Scientist: The target is bacterial 5-formyltetrahydrofolate cyclo-ligase: MTLETRKNALRDEVRRRPRGTPEASRAAQERLLASGLIAGNVGLYRALPSECGTDLLASALGERACFPCVVPGQAELQFRREGGAWSRGPLGVLEPGGELVPLHDIEVLVVPAVAVDLQGRRLGRGRGHYDATLAAFAGRSVALVFESQLVPEVPVGEHDHPVGAVCTEARLVLARSAR

The site is largely loops, mixing arginines with hydrophobic patches. Our starting minibinder has 64 residues: MFTEEQEERAVEFLEDLGGFPKSAEEFEKKFKEFVKKNKDDPIFKGISEDDEEAKISFYLALIR

Co-folded model of the target and the binder:
Amino acid sequence: MTLETRKNALRDEVRRRPRGTPEASRAAQERLLASGLIAGNVGLYRALPSECGTDLLASALGERACFPCVVPGQAELQFRREGGAWSRGPLGVLEPGGELVPLHDIEVLVVPAVAVDLQGRRLGRGRGHYDATLAAFAGRSVALVFESQLVPEVPVGEHDHPVGAVCTEARLVLARSAR
Amino acid sequence: MFTEEQEERAVEFLEDLGGFPKSAEEFEKKFKEFVKKNKDDPIFKGISEDDEEAKISFYLALIR
Repeated sequence: MTLETRKNALRDEVRRRPRGTPEASRAAQERLLASGLIAGNVGLYRALPSECGTDLLASALGERACFPCVVPGQAELQFRREGGAWSRGPLGVLEPGGELVPLHDIEVLVVPAVAVDLQGRRLGRGRGHYDATLAAFAGRSVALVFESQLVPEVPVGEHDHPVGAVCTEARLVLARSAR
Repeated sequence: MFTEEQEERAVEFLEDLGGFPKSAEEFEKKFKEFVKKNKDDPIFKGISEDDEEAKISFYLALIR
């Protein structure tokens, strides 16, 4: 079985699991806030329906929260504070219009995943934006996911980049590399 | 903002994308194609090319 076939099979398996609830989303965010990992500027994401939300984190962090924006022709994401008003980014989509926060000024990246394991290997949707961003990032990275998105092992290749911690509604685990 | 079913449809559509859009024109063209393909599907009732929330959701699916 090819790596890509294994990844797609895992995406399908996790998609069939019960979806996380709004209560689970709140609990996961509260757990991360209470964890001691949150410090300084924090990169969040705007959640899709299948993902753990970030609205409680954003509210608690205020101006420290920043959100990803695409730079055309670049895989690495750029991050901005929300500011007062949203403006059209380079792809014509309303995006956070606030101050650019360079990646090296971010202490924590909170990232989404389709699935993640306890070694911090994460399965995304295959676009590579988060993998490229994580490869350039020197701070703490945390996958914020539902417990149903934890799997025994995520198949990964050369360009997949792990996270340093996993947070769900049930637990927060510091990932261990397979040394 | 998309429902989970709308999200899945967008992800499937974007699997055939031949690379990241390099301009607003390329992105807009892809979004319009998505709308045209789906506007008659009950899951997407009333979606239009001018739907900013749908466009944002489509963009979020793109960058995952």

Colleague: Every structure and binding outcome here is computed, not measured. Mutations are the binder's, and the residues they touch are the target's.

Scientist: Binder Arg64 salt-bridges Glu51, hydrogen-bonds to Arg46's backbone and touches Leu48, Pro112 and Arg125. What is the expected outcome of Arg64Ile?

Colleague: Probably improved binding, making this candidate the incumbent. Isoleucine touches Leu48, Glu51 and Arg125, pairing backbones with the last. Removing positive charge beside Arg125 may outweigh the lost bridge.

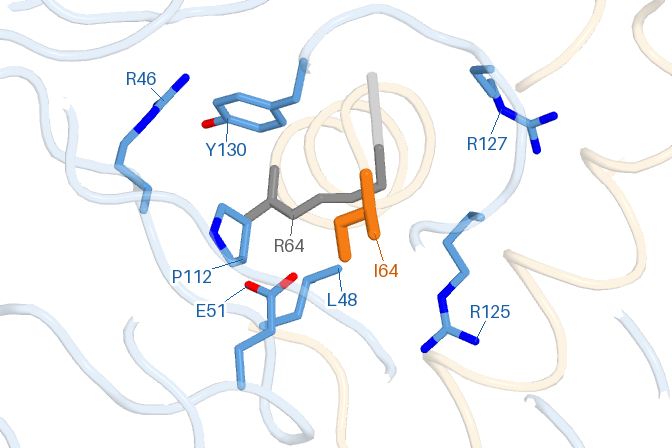
Arg64Ile, old side chain gray and new orange, with target residues including Glu51 and Arg125 in blue. Only one of the repeated predictions is pictured each time, with dashes for its possible hydrogen bonds; the text follows the consensus of the predictions, so the two can differ.

Scientist: Would Ile63Val help, where isoleucine rests against Val70, Leu77 and Tyr130?

Colleague: Predicted engagement seems unaffected, so the incumbent stays. Valine loses Val70, but the other two apparently suffice.

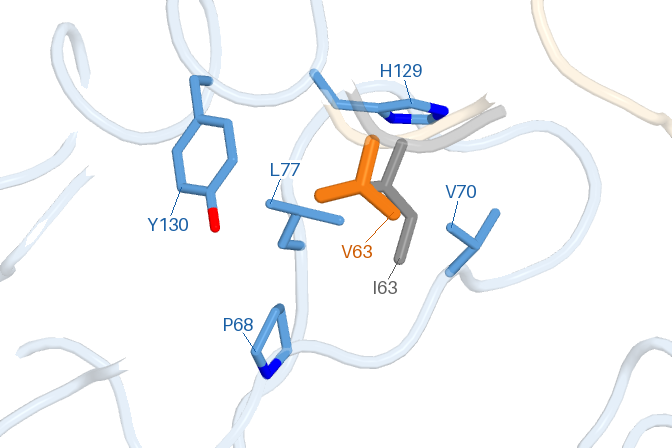
Ile63Val beside target Val70, Leu77 and Tyr130.

Scientist: Binder Glu15 only grazes Arg127. Is Glu15Tyr likely to be harmful?

Colleague: No, likely neutral, and it isn't kept. Tyrosine merely brushes the target's Glu4, Asn8, Arg125 and Arg127.

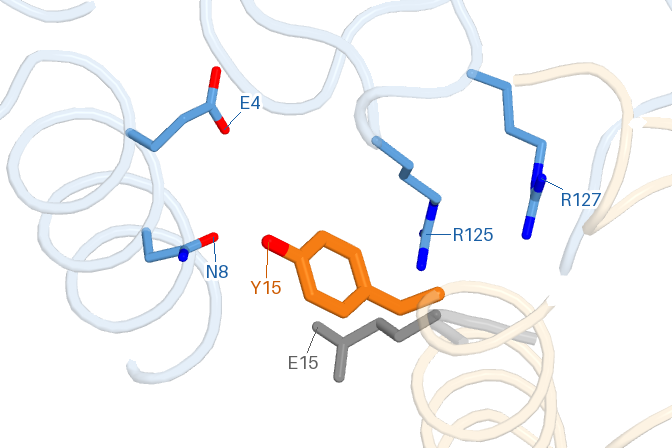
Glu15Tyr near target Glu4, Asn8, Arg125 and Arg127.

Scientist: Binder Glu4 salt-bridges Arg19, Val11 touches Arg125, and Pro21 meets Leu91 and pairs backbones with Gly73. Are Glu4Trp, Val11Phe and Pro21Phe together likely to strengthen binding?

Colleague: Yes, that is the prediction, and this becomes the incumbent. Tryptophan lies against Arg15, Arg19, Pro49 and Ser50, while binder Glu5 takes over the Arg19 bridge. Both phenylalanines keep their predecessors' partners. Broader aromatic packing may help, but no mutation can be credited alone.

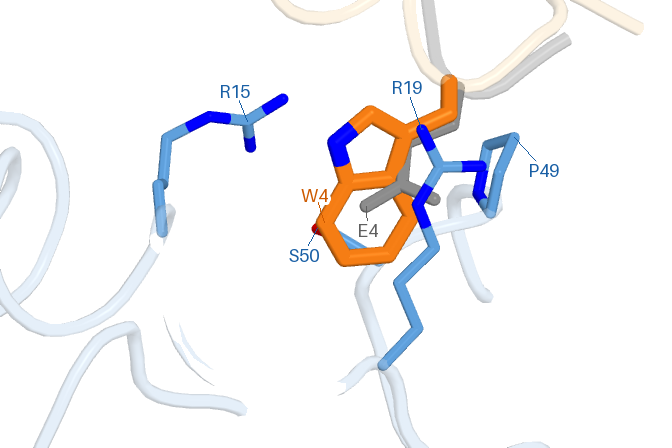
Glu4Trp with target Arg15, Arg19, Pro49 and Ser50.

Scientist: Binder Leu17's backbone hydrogen-bonds to Arg127, Ile63 meets Val70, Leu77 and Tyr130, and Ile64 now touches Glu51, Pro112, Ala113 and Arg125. How would Leu17Trp, Ile63Val and Ile64Gln change the interaction?

Colleague: They are predicted to weaken it and are dropped. Tryptophan finds no stable contact, valine keeps only Leu77, and glutamine only Arg125, without the backbone bond. These losses plausibly add up.

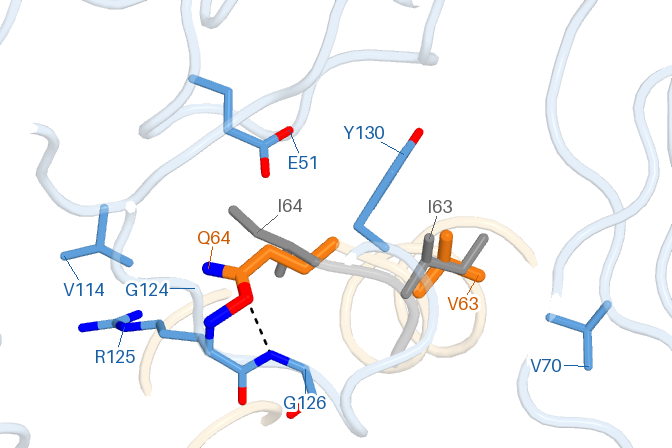
Ile64Gln and Ile63Val near target Glu51, Val70, Arg125 and Tyr130.

Scientist: Say we combine those same Ile63Val and Ile64Gln mutations with Glu15Tyr, where glutamate now skims Asn8. Gain, loss or no real change?

Colleague: No real change is predicted, so the incumbent holds. Tyrosine hydrogen-bonds to target Glu4 and Asn8, valine touches Pro68 and Leu77, and glutamine bonds to Glu51 and Arg46's backbone. That casts suspicion on Leu17Trp in the previous candidate, without isolating it.

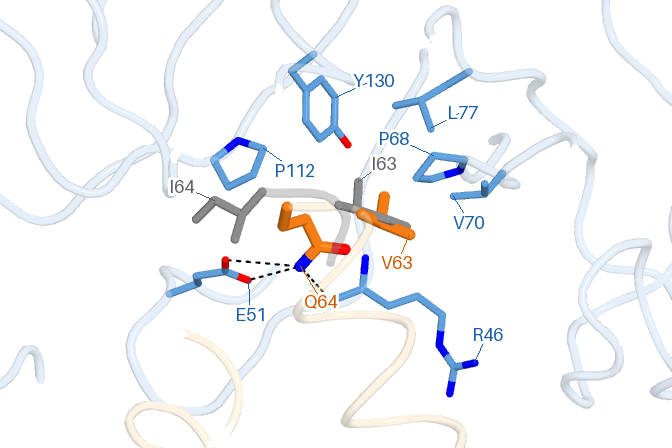
Ile64Gln and Ile63Val with target Arg46, Glu51, Pro68 and Leu77.

Scientist: What should we expect from Ile64Gln alone, replacing the isoleucine against Glu51, Pro112, Ala113 and Arg125?

Colleague: Binding is expected to be unchanged, and isoleucine stays. Glutamine keeps Pro112 and hydrogen-bonds to Glu51 and Arg46's backbone. Polar bonds seemingly replace lost packing, so being uncharged may matter more here than being hydrophobic.

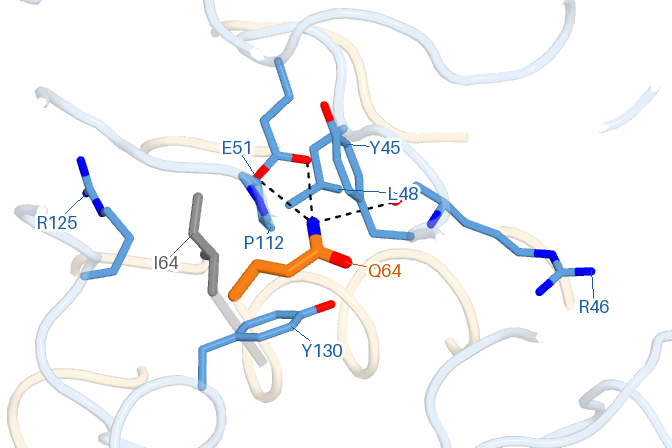
Ile64Gln among target Arg46, Glu51, Pro112 and Arg125.

Scientist: Binder Ala61 hardly reaches Leu48. Would you expect Ala61Ile to help?

Colleague: No, modelled engagement is about the same, so alanine remains. Isoleucine does reach Leu48, but binder Gly19 loses its backbone bond to Arg127, perhaps cancelling the benefit.

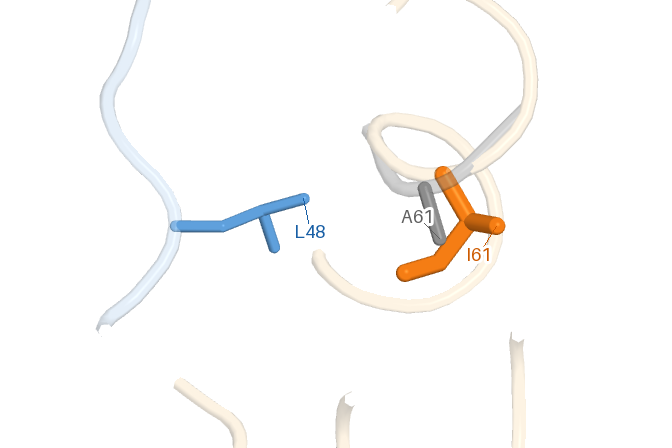
Ala61Ile beside target Leu48.

Scientist: Is Glu15Tyr alone harmful in this incumbent, where glutamate just grazes Asn8?

Colleague: It is predicted neutral and left out. Tyrosine touches and hydrogen-bonds to Asn8, but a peripheral bond may gain little over bonding to water.

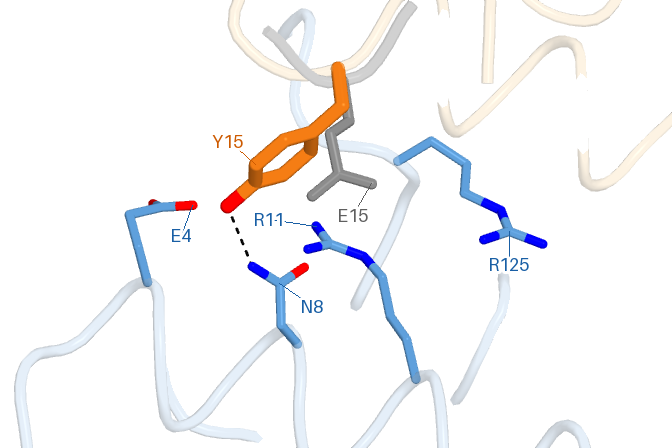
Glu15Tyr near target Glu4, Asn8, Arg11 and Arg125.

Scientist: Binder loop residue Ser23 brushes Pro72 and Leu91. Is Ser23Asp likely to strengthen binding?

Colleague: No, it is expected to be neutral, and serine stays. Aspartate only skims those two and Pro90, apparently adding nothing useful.

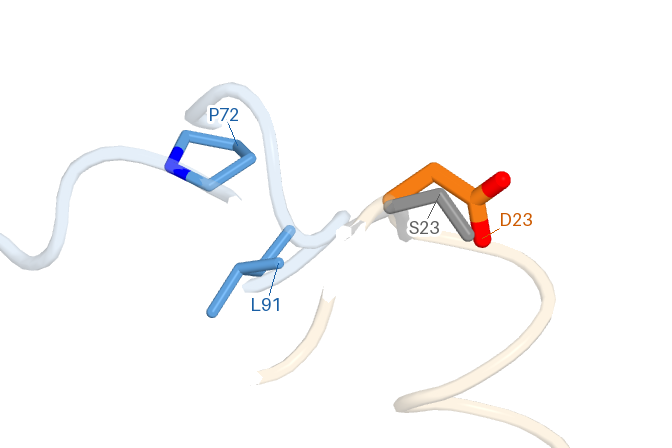
Ser23Asp beside target Pro72 and Leu91.

Scientist: Binder Phe21 meets Gly73 and Leu91, Glu52 salt-bridges Arg88 and touches Leu94, and Leu62 leans on Arg127. How would Phe21Leu, Glu52Lys and Leu62Phe change things?

Colleague: They would weaken predicted binding, so none is kept. Leucine adds Val70 and phenylalanine's backbone bonds to Arg127, but lysine puts positive charge beside Arg88. Repulsion is a plausible cause, though not isolated.

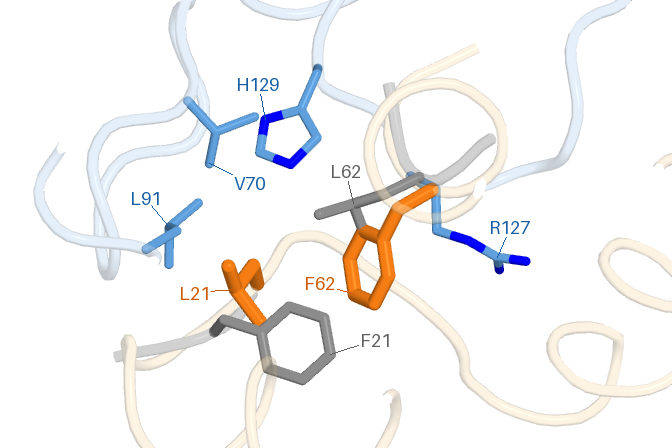
Phe21Leu and Leu62Phe with target Val70, Leu91, Arg127 and His129.

Scientist: Say we introduce Glu52Arg at that Arg88 bridge, Ser57Thr where serine grazes Leu48, and Ile63Leu against Val70, Leu77 and Tyr130. Gain, loss or neither?

Colleague: A large predicted loss, and the incumbent stands. This candidate cannot be placed reliably on the target, so its contacts are unknown. Arginine might repel Arg88, but the other mutations could contribute.

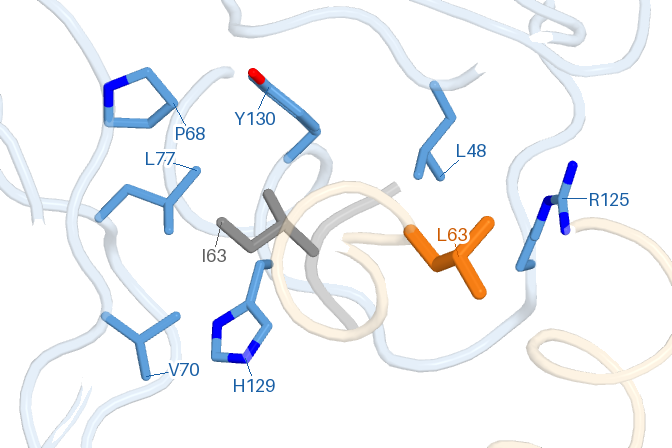
Ile63Leu, overlaid on the incumbent's pose, near target Val70, Leu77 and Tyr130.

Scientist: Glu7, in the binder's first helix, lies against Leu48, Pro49 and Ser50, hydrogen-bonding to that serine's side chain and backbone. What is expected of Glu7Arg?

Colleague: Greatly diminished predicted binding, so glutamate stays. Arginine gains a Glu51 salt bridge but loses Pro49 and the backbone bond, while binder Glu5 and Glu8 lose their bridges to Arg19 and Arg15. It seems to unsettle the helix's wider network.

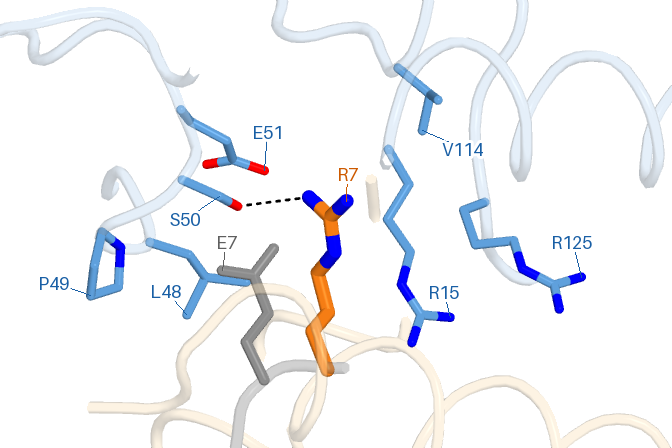
Glu7Arg with target Leu48, Pro49, Ser50 and Glu51.

Scientist: Would Ser23Ala help, given how lightly serine touches Pro72 and Leu91?

Colleague: No, it is predicted to hinder engagement severely and is discarded. Alanine grazes the same pair, so local contacts don't explain it, though some others vanish elsewhere. Perhaps serine and aspartate both cap the binder's second helix, which alanine cannot.

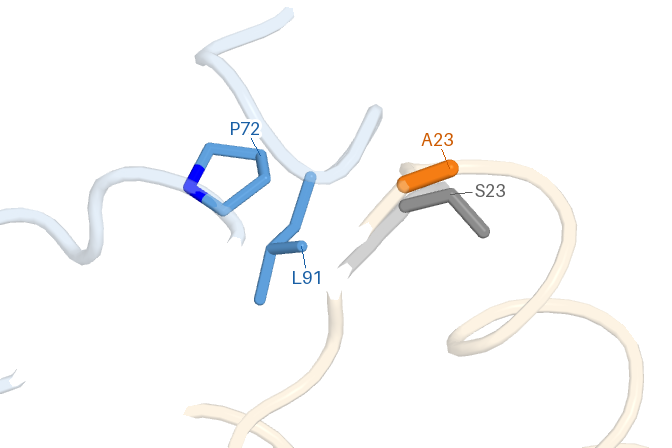
Ser23Ala beside target Pro72 and Leu91.

Scientist: Binder Lys22 scarcely meets Pro72 and Gly73. Is Lys22Leu likely to be harmful?

Colleague: Yes, likely harmful, so lysine remains. Leucine sits just as lightly. Binder Gly19 loses its Arg127 bond, but it does with the neutral Ala61Ile too, leaving the cause unclear.

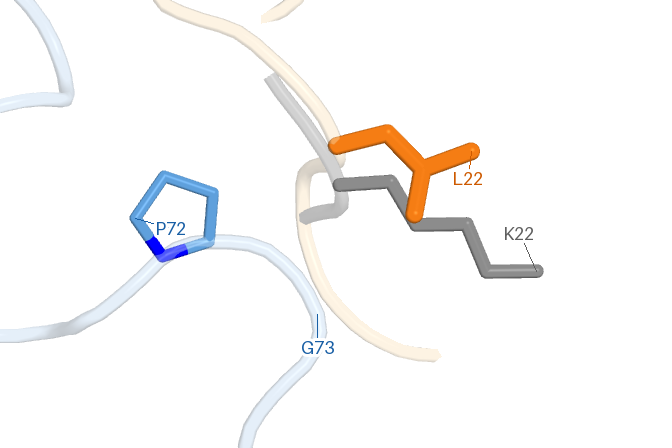
Lys22Leu near target Pro72 and Gly73.

Scientist: With binder Glu7 holding Ser50, Ala61 skimming Leu48 and Leu62 against Arg127, are Glu7Arg, Ala61Leu and Leu62Val likely to strengthen binding?

Colleague: No, predicted binding falls sharply, and all are dropped. Leucine reaches Leu48 and valine pairs backbones with Arg127, but arginine again lacks the bond to Ser50's backbone. Given its effect alone, Glu7Arg could account for this.

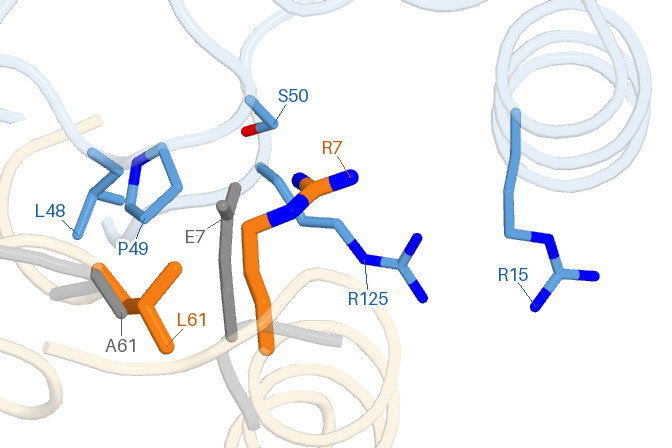
Glu7Arg and Ala61Leu near target Leu48, Pro49 and Ser50.

Scientist: How would Glu52Asp change the interaction, where glutamate bridges to Arg88 and touches Leu94?

Colleague: It likely wouldn't, so the incumbent stays. Aspartate keeps both contacts, suggesting that charge matters more than length.

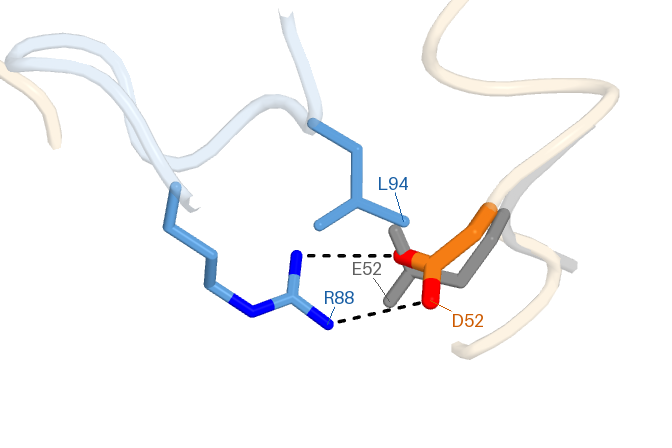
Glu52Asp with target Arg88 and Leu94.

Scientist: Binder Phe20 rests on Gly73, Ala75, Arg127 and His129. Say we make Phe20Leu: gain, loss or no real change?

Colleague: No real change in the prediction, and it isn't adopted. Leucine covers Gly73, Gln74 and Ala75, so the ring appears dispensable.

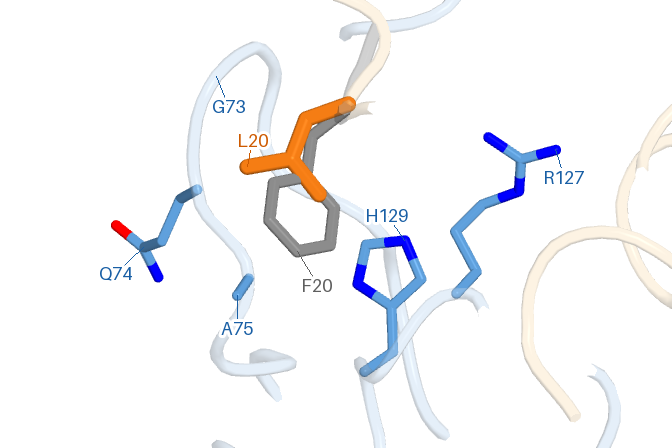
Phe20Leu among target Gly73, Gln74, Ala75, Arg127 and His129.

Scientist: Which design is best overall?

Colleague: The one carrying Glu4Trp, Val11Phe, Pro21Phe and Arg64Ile, predicted to bind far better than the start: MFTWEQEERAFEFLEDLGGFFKSAEEFEKKFKEFVKKNKDDPIFKGISEDDEEAKISFYLALII

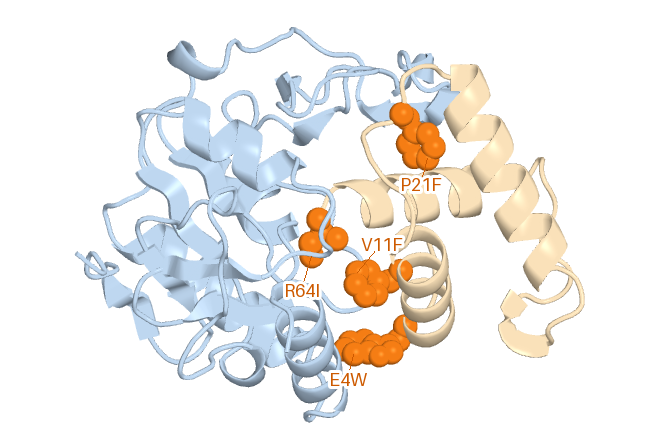
The final complex, target pale blue and binder pale orange, with mutated side chains as orange spheres.

Scientist: So what does this target want from a binder?

Colleague: The predictions favor binder Glu7 holding target Ser50, and acids at 5, 8 and 52 facing Arg19, Arg15 and Arg88. They favor an uncharged residue at 64 and, as a group, aromatics at 4, 11 and 21. Binder Phe27, Ile56, Tyr59 and Ile63 cover the hydrophobic surface formed by Val70, Leu77, Leu91 and Val93, and somewhat smaller hydrophobics pass at binder positions 20 and 63.

They disfavor arginine at binder positions 7 and 64, probably positive charge at 52, and possibly tryptophan at 17. Extra contacts at 15 or 61 bring no predicted gain, whereas Lys22 and a small polar residue at 23 are worth keeping, however little they touch the target.